# Shaping an antibody against carboxymuconolactone decarboxylase

The binder, an antibody Fv, covers a mostly helical surface of a bacterial carboxymuconolactone decarboxylase, along with parts of its loops. Acidic and basic side chains lie there among nonpolar ones.

Target sequence: MTDTRNSDPGRDARGLEAARQLYRQRLDEIAPALAQMTDDVLFGGLWERPQLSKRDRSLITCTALVALGATEQMATHFPRALENGVTREELVEMITHMAYYSGWPSAVSAAMRAWEILARE

Starting design: VH: QVQLVQSGAEVKKPGASVKVSCKAFGYKRLGVKDHWVRQAPGQGLEWVGWILFNDGYTRYAQKFQGRVTMTRDTSISTAYMELSRLRSDDTAVYYCARVVPGYYRPPGIYWGQGTMVTVSS VL: DIQMTQSPSSVSASVGDRVTIACQASQSISNNLNWYQQRPGKAPQLLIYKASNLESGVPSRFSGSGSGTDFTLTINSLQPEDFATYYCQQDYDDTWTFGGGTKLEIK

The predicted pose of the binder on its target:
């Protein structure tokens, strides 16, 4: 459990952005090839292919993260999904749906993570 | 950083075609999306389309469907835009703009210097 | 097609003034709105991405706000180099649509 609190929207936003930047810096240091392929192949390639919209790709990706219990990557992909047109209600409904398909503990963990990431509107 | 250098000014007659090039220098990433935007004298910016540099997929604004073709040559880091059946209202500065997406960092966008295409009898 | 309506088309202001420029999308685009500055004879330069994030090297007197359909660019304490044309641009639906532009002129 993280001790993240919702007190100041600017502080919360800065804290999340700073965590993302540090995560990328660490990835560059430890696994530079993976970091480069993430940019060039994944986001610069796959995500830009027109066969699926960015909205659909986000929903699929978030669903996979719930199923895998990959809560660290939800900090990037839950906000990205909202940016790409998945609604907050849809994201929460997806989490609820996945309790039935990927397990109740994984879904509850994702819900708690979503609360942390998306607590303020 | 990325520098984009476009081909030189062109003067064309109505009915002709023009092919503008956009060459990248400094850093040659394949996971990029190259947009083309034009601006008629004294007018605003108008989107023409994009090409996904890695895969060659394209999307064109409806206004240009059937008249524009975008290509690229990955071996020389160059994107091209060809506009056919030119008419006087195609007179504009044509810009290339490269979007470099990222996982945990903001996308970069880099503009070429522009290419003046003049269509006159 | 997503339409972008930008207002005003021009504004006169003095150095030190605060200026706001509005942009409206014909449908929700979430935060997928960029702001550009263009000087005469030059390519556009990105100022703000994702509605509110400053591009690297852009002075803090520039700020963006909004989500959904209504967006604003604010310039606090105008400087001489800020007199230019400003464009909003949506990138939500894998296309780009630009607003009509706002020419910021010295009073």
């Amino acid at each position: 459990m993280t001790d993240t609190r919702n007190s100041d929207p600017g502080r919360d936003a800065r804290g999340l952005e700073a965590a993302r930047q540090l995560y990328r810096q660490r990835l560059d240091e430890i696994a530079p090839a993976l970091a480069q392929m993430t940019d060039d192949v994944l986001f610069g390639g796959l995500w830009e292919r027109p066969q699926l919209s960015k909205r659909d790709r986000s929903l699929i990706t978030c669903t996979a993260l719930v199923a895998l219990g990959a809560t660290e990557q939800m900090a990037t992909h839950f906000p990205r999904a909202l940016e790409n047109g998945v609604t907050r209600e849809e994201l929460v409904e997806m989490i609820t749906h996945m309790a039935y398909y990927s397990g109740w503990p994984s879904a509850v963990s994702a819900a708690m993570r979503a609360w942390e990431i998306l607590a303020r509107e | 950083q990325v520098q984009l250098v476009q081909s030189g000014a062109e003067v064309k007659k109505p009915g002709a075609s023009v092919k503008v090039s956009c060459k990248a220098f400094g850093y040659k990433r394949l996971g990029v999306k190259d947009h083309w935007v034009r601006q008629a004298p004294g007018q605003g910016l108008e989107w023409v389309g994009w090409i996904l540099f890695n895969d060659g997929y394209t999307r064109y604004a409806q206004k240009f469907q059937g008249r524009v073709t975008m290509t690229r040559d990955t071996s020389i880091s160059t994107a091209y835009m060809e506009l056919s059946r030119l008419r006087s209202d195609d007179t504009a500065v044509y810009y290339c703009a490269r979007v470099v997406p990222g996982y945990y960092r903001p996308p970069g966008i880099y503009w070429g210097q522009g290419t003046m295409v003049t269509v006159s009898s | 097609d997503i339409q972008m309506t930008q207002s005003p088309s021009s504004v006169s202001a003095s150095v030190g003034d605060r200026v706001t420029i509005a942009c409206q999308a014909s449908q929700s685009i979430s935060n997928n709105l960029n702001w550009y500055q263009q000087r005469p004879g030059k390519a556009p330069q990105l100022l703000i991405y994702k509605a509110s994030n400053l591009e690297s090297g852009v002075p803090s007197r520039f700020s963006g706000s909004g989500s959904g359909t209504d967006f604003t660019l604010t310039i606090n304490s105008l400087q001489p180099e800020d007199f230019a044309t400003y464009y909003c641009q949506q990138d939500y639906d894998d296309t780009w649509t630009f607003g009509g532009g706002t020419k910021l002129e010295i009073k």

Every structure and outcome here is a computed prediction, untested by experiment. Numbering runs sequentially along each chain. Binder residues are marked heavy or light, and all others belong to the target. Each step mutates the running best and is judged against it, and only advantageous mutations are carried forward.

## Step 1: heavy V32A

Problem: Heavy V32, in CDR-H1, only grazes target G44. What happens when it shrinks to alanine?

Solution: The mutation is predicted to be damaging, and no reliable pose emerges. So faint a contact hardly explains this; valine may instead support the loop's shape.

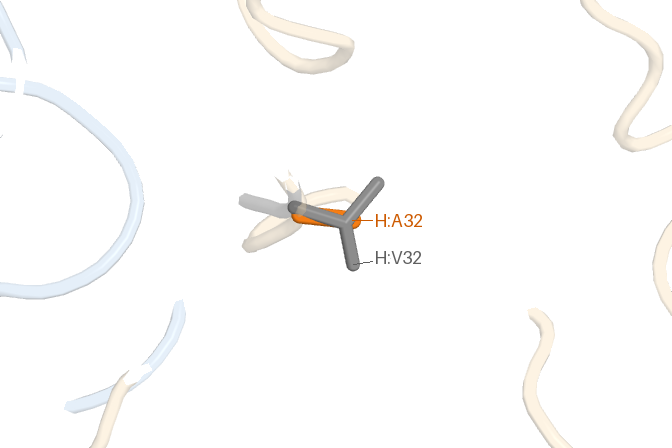
Heavy V32A, with the old side chain gray and the new one orange; target residues, blue in other close-ups, are too distant to appear. Only one of the repeated predictions is pictured each time, with dashes for its possible hydrogen bonds; only those that persist from model to model count as bonds in the text.

## Step 2: heavy L52Q

Problem: Heavy L52, in CDR-H2, rests against target E48 and R49. How does polar glutamine fare there?

Solution: It is predicted to be severely damaging, leaving the pose uncertain. Leucine probably suits the nonpolar stems of these charged side chains.

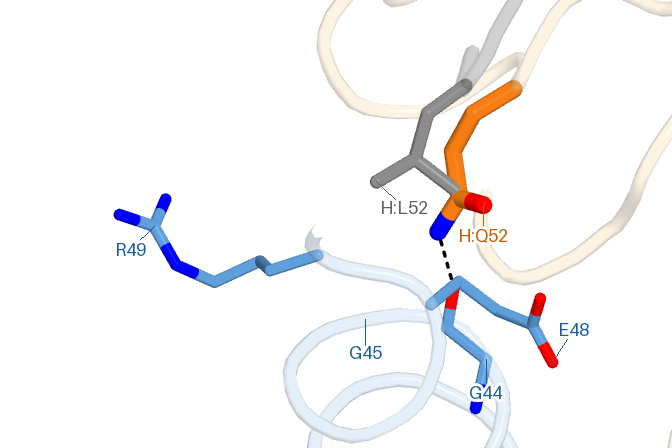
Heavy L52Q beside target G44, G45, E48 and R49.

## Step 3: heavy K33Y

Problem: Heavy K33, in CDR-H1, lies against target E48 and forms a salt bridge with it, but also sits near positive K54. What does tyrosine do?

Solution: Severe damage is predicted, with no dependable pose. The salt bridge likely outweighs any repulsion from K54.

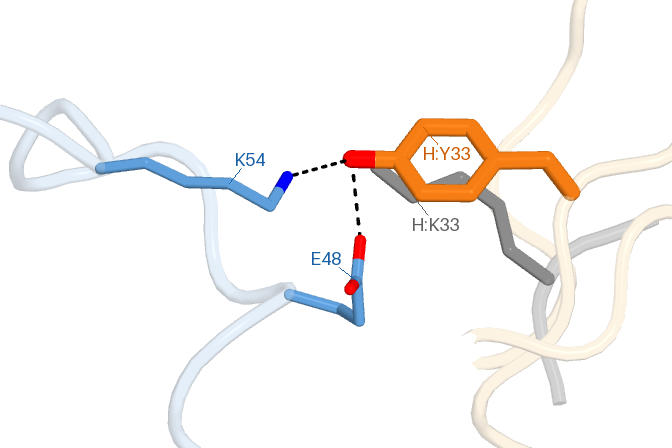
Heavy K33Y with target E48 and K54.

## Step 4: heavy L52G

Problem: What if glycine removes the heavy L52 side chain that covers target E48 and R49?

Solution: This is predicted to be damaging, though less so than glutamine, and the binder cannot be placed confidently. A gap may cost less than a buried polar group.

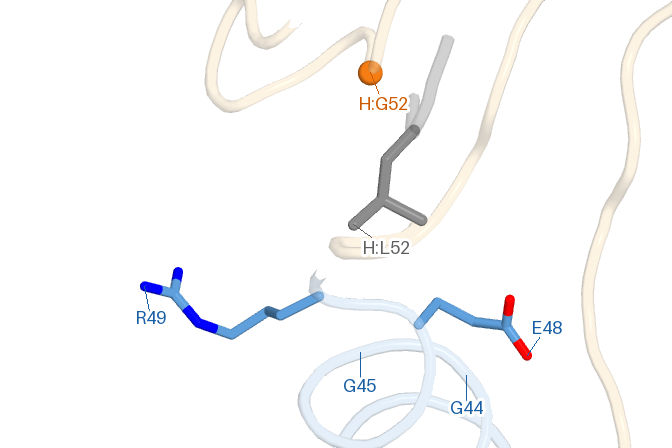
Heavy L52G near target G44, G45, E48 and R49.

## Step 5: light N32R

Problem: Light N32, in CDR-L1, hydrogen-bonds to the backbone of target E83. How does arginine compare?

Solution: It is predicted to be tolerated, ranking about level. Arginine only brushes E83. Elsewhere, heavy Y103 trades contact with H77 for a hydrogen bond to T76, heavy Y104 reaches L27 and D39, and heavy R105 is no longer near positive R24. These shifts may offset the lost bond.

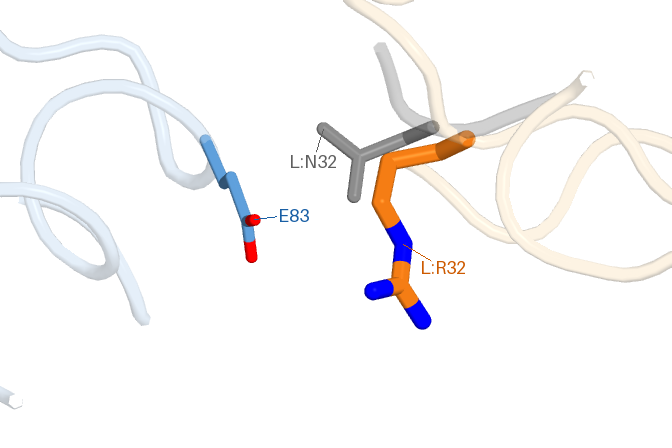
Light N32R beside target E83.

## Step 6: light Y92S

Problem: Light Y92, in CDR-L3, leans on target G85. What follows if serine replaces it?

Solution: The prediction is a tolerated mutation, with no real change. Serine makes no lasting target contact, suggesting that the ring contributes little.

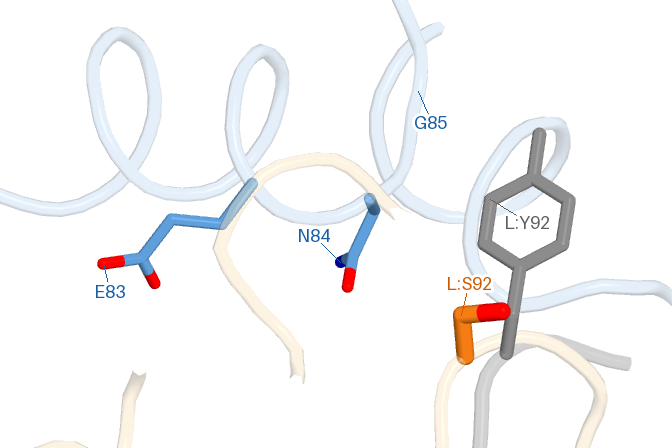
Light Y92S with target E83, N84 and G85.

## Step 7: heavy K33N

Problem: Heavy K33 pairs with target E48, close to K54. What about small, neutral asparagine?

Solution: This is predicted to be severely damaging, and no trustworthy pose results. Both large and small neutral replacements fare badly, which points to lysine's charge and reach.

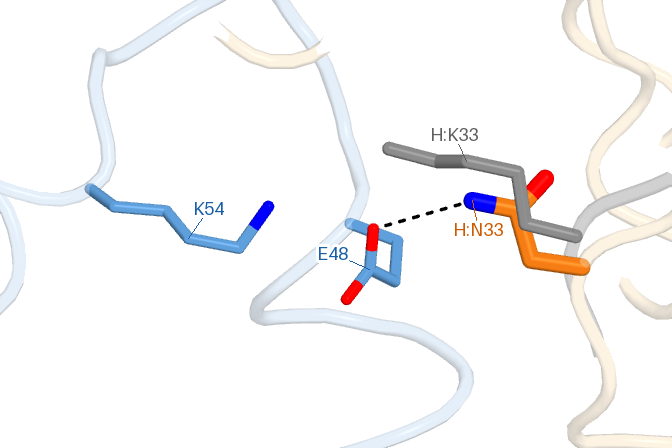
Heavy K33N near target E48 and K54.

## Step 8: heavy L52D

Problem: Heavy L52 touches both negative E48 and positive R49 on the target. How is aspartate received?

Solution: It is predicted to be severely damaging, with the pose unresolved. Aspartate probably sacrifices nonpolar packing while bringing a like charge near E48.

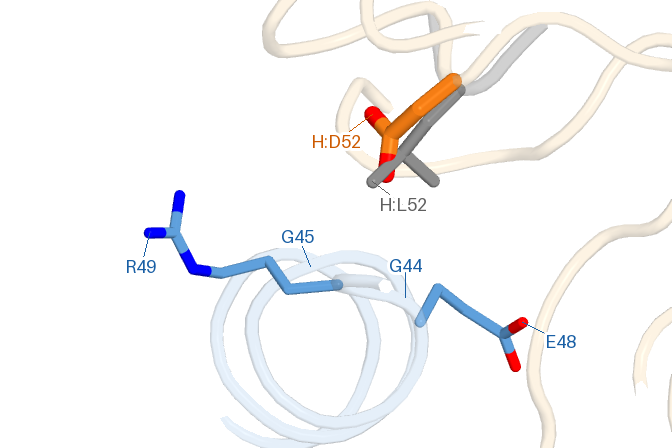
Heavy L52D laid onto the earlier design's pose, with target G44, G45, E48 and R49.

## Step 9: heavy Y104F

Problem: Heavy Y104, in CDR-H3, contacts target R20, Y23, R24 and T76. What comes of removing its hydroxyl?

Solution: The mutation is predicted to be advantageous and enters the running best. Phenylalanine nestles against R24, L27, A35, T38 and D39, and its backbone hydrogen-bonds to D39. Heavy Y103 leaves H77 but gains contact with R24 and a bond to T76, while heavy R105 meets Q36. Without a hydroxyl to satisfy, the ring likely settles into a more nonpolar spot.

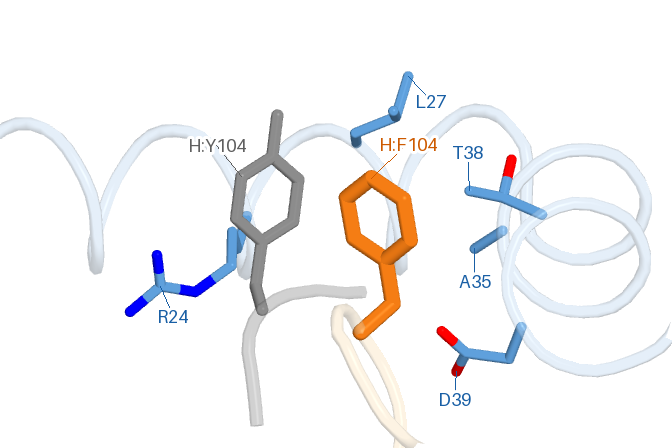
Heavy Y104F, with the old binder laid onto the new pose, among target R24, L27, A35, T38 and D39.

## Step 10: heavy W50F

Problem: Heavy W50, in CDR-H2, sits against target P50. How does the smaller phenylalanine ring do?

Solution: A severely damaging result is predicted. The ring has no steady target contact, and heavy L52, heavy D55 and heavy Y57 all lose R49, although heavy R29 gains a salt bridge to D39. Tryptophan's bulk may brace this whole patch.

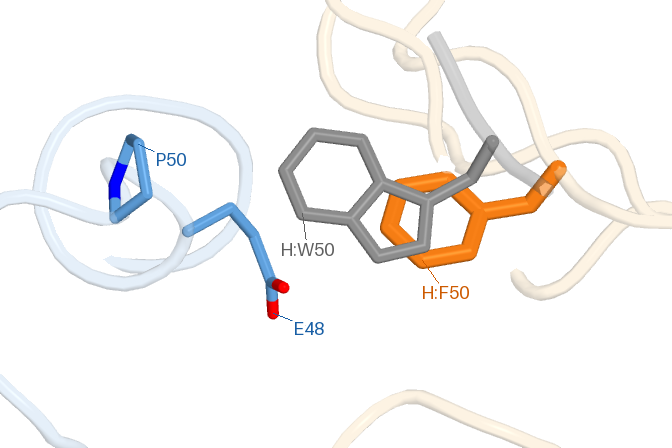
Heavy W50F beside target E48 and P50.

## Step 11: heavy R105S

Problem: Heavy R105, in CDR-H3, forms a salt bridge with target D28, bonds to the P32 backbone and lies along A35, Q36 and D39. Its own backbone bonds to D39. What changes with serine?

Solution: Serine is predicted to be severely damaging. It bonds only to D39, through backbone and side chain. Heavy R29 gains a bridge to D39, and light N31 loses its bond to E83. Arginine's length and charge probably both matter.

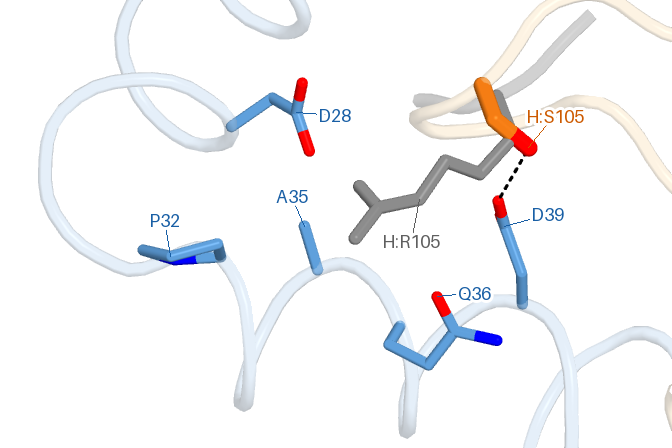
Heavy R105S with target D28, P32, A35, Q36 and D39.

## Step 12: heavy D55F

Problem: Heavy D55, in CDR-H2, makes a salt bridge with target R49. What if it becomes phenylalanine?

Solution: The exchange is predicted to be damaging. The ring touches G45 and R49, but heavy L52 loses R49 and heavy Y57 stops packing against Q51. The new contacts apparently cannot repay the lost charge pair.

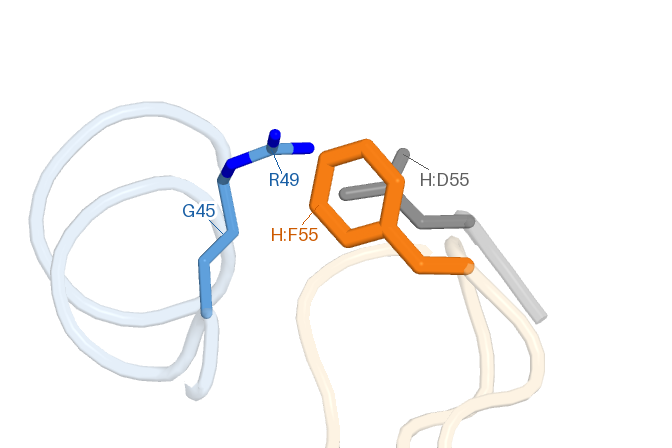
Heavy D55F near target G45 and R49.

## Step 13: light S30V

Problem: Light S30, in CDR-L1, lies against target E83. What does valine do here?

Solution: Predicted to be advantageous, valine joins the running best. It also touches E83, so the contacts alone do not explain the gain. Its branched side chain may cover the glutamate stem better.

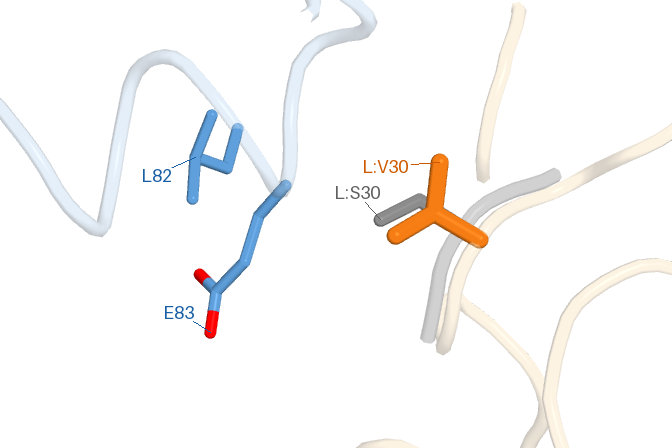
Light S30V with target L82 and E83.

## Step 14: light N32R

Problem: Light N32 still bonds to the target E83 backbone. How does arginine fare in the present running best?

Solution: Again it is predicted to be tolerated, without gain. Arginine now forms a salt bridge with E83, and heavy L30 touches D40. The bridge may simply balance the lost hydrogen bond.

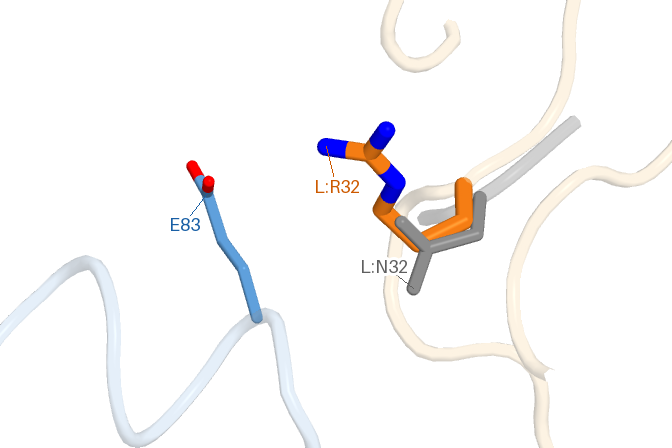
Light N32R next to target E83.

## Step 15: heavy N54R

Problem: Heavy N54, in CDR-H2, has no consistent target contact. What is the effect of arginine?

Solution: The mutation is predicted to be advantageous and is carried forward. Arginine forms a salt bridge with D40, which also gains hydrogen bonds from the backbones of heavy L30 and heavy G31. The long cation likely helps hold D40 between CDR-H1 and CDR-H2.

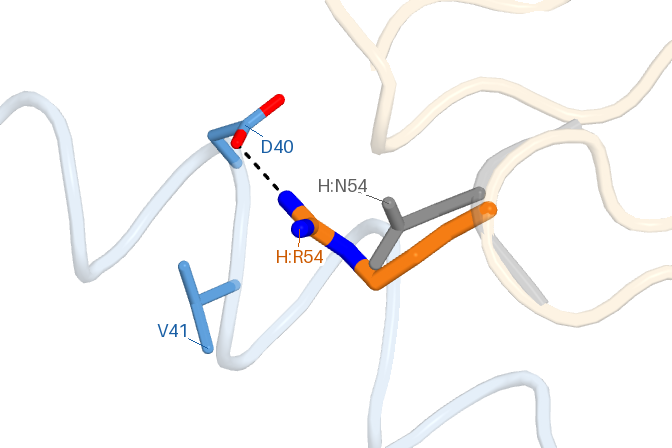
Heavy N54R beside target D40 and V41.

## Step 16: light Y92F

Problem: Light Y92 now rests on target N84 and G85. Does its hydroxyl matter?

Solution: Removing it is predicted to be tolerated, leaving the running best unchanged. Phenylalanine keeps both contacts, so the hydroxyl seems dispensable.

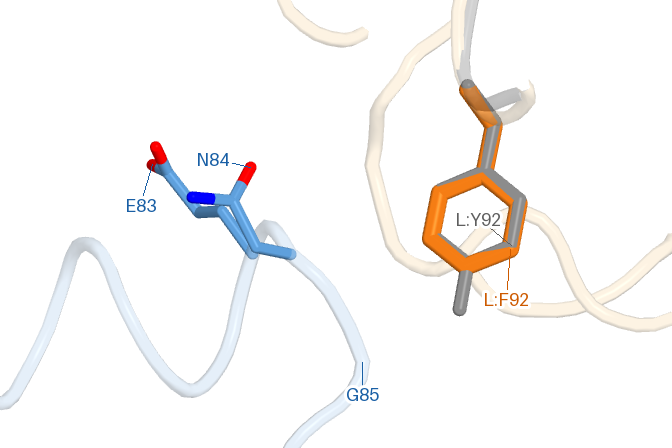
Light Y92F with target E83, N84 and G85.

## Step 17: light V30N

Problem: Light V30 presses against target E83. How does asparagine compare?

Solution: It is predicted to be damaging. Asparagine swaps that packing for a hydrogen bond to the L82 backbone, and light Y92 loses N84. Since valine also outranks serine, nonpolar contact probably suits this position.

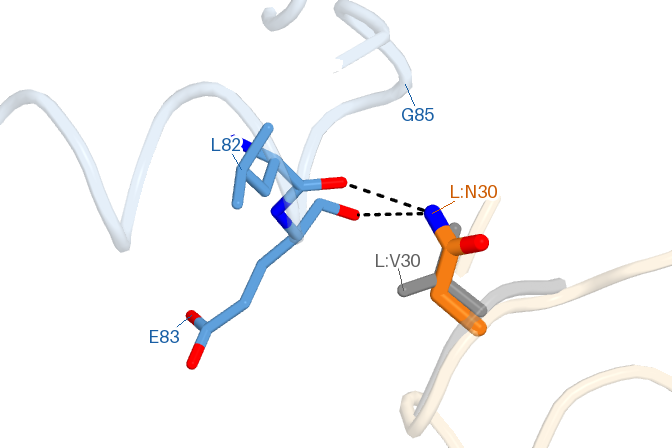
Light V30N near target L82, E83 and G85.

## The resulting design

The overall best combines heavy N54R + heavy Y104F + light S30V and is predicted to be strongly advantageous relative to the start.

Final design: VH: QVQLVQSGAEVKKPGASVKVSCKAFGYKRLGVKDHWVRQAPGQGLEWVGWILFRDGYTRYAQKFQGRVTMTRDTSISTAYMELSRLRSDDTAVYYCARVVPGYFRPPGIYWGQGTMVTVSS VL: DIQMTQSPSSVSASVGDRVTIACQASQSIVNNLNWYQQRPGKAPQLLIYKASNLESGVPSRFSGSGSGTDFTLTINSLQPEDFATYYCQQDYDDTWTFGGGTKLEIK

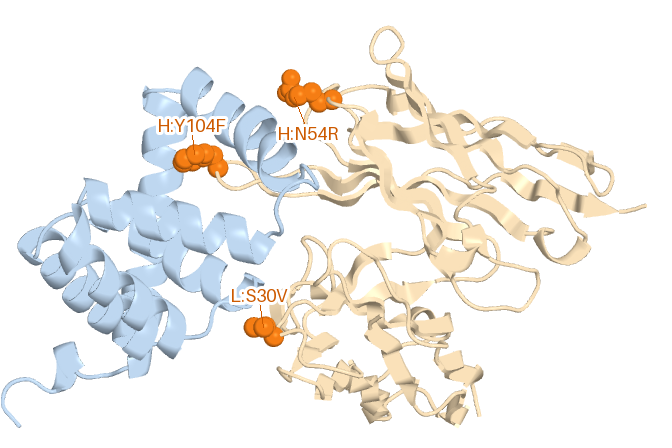
The final complex, with the target pale blue, the binder pale orange and the side chains that differ from the start as orange spheres.

## What does this target want?

The predictions favor complementary charges: heavy K33 for target E48, heavy R54 for D40, heavy R105 for D28 and heavy D55 for R49. Around those pairs they favor nonpolar packing, with heavy W50 on P50, heavy L52 across E48 and R49, heavy F104 by L27 and A35, and light V30 on E83.

They disfavor neutral replacements at heavy 33, 55 and 105, polar residues or glycine at heavy 52, smaller side chains at heavy 32 and 50, and small polar ones at light 30. Light 32 and light 92 appear more forgiving, accepting the mutations tried with no predicted benefit.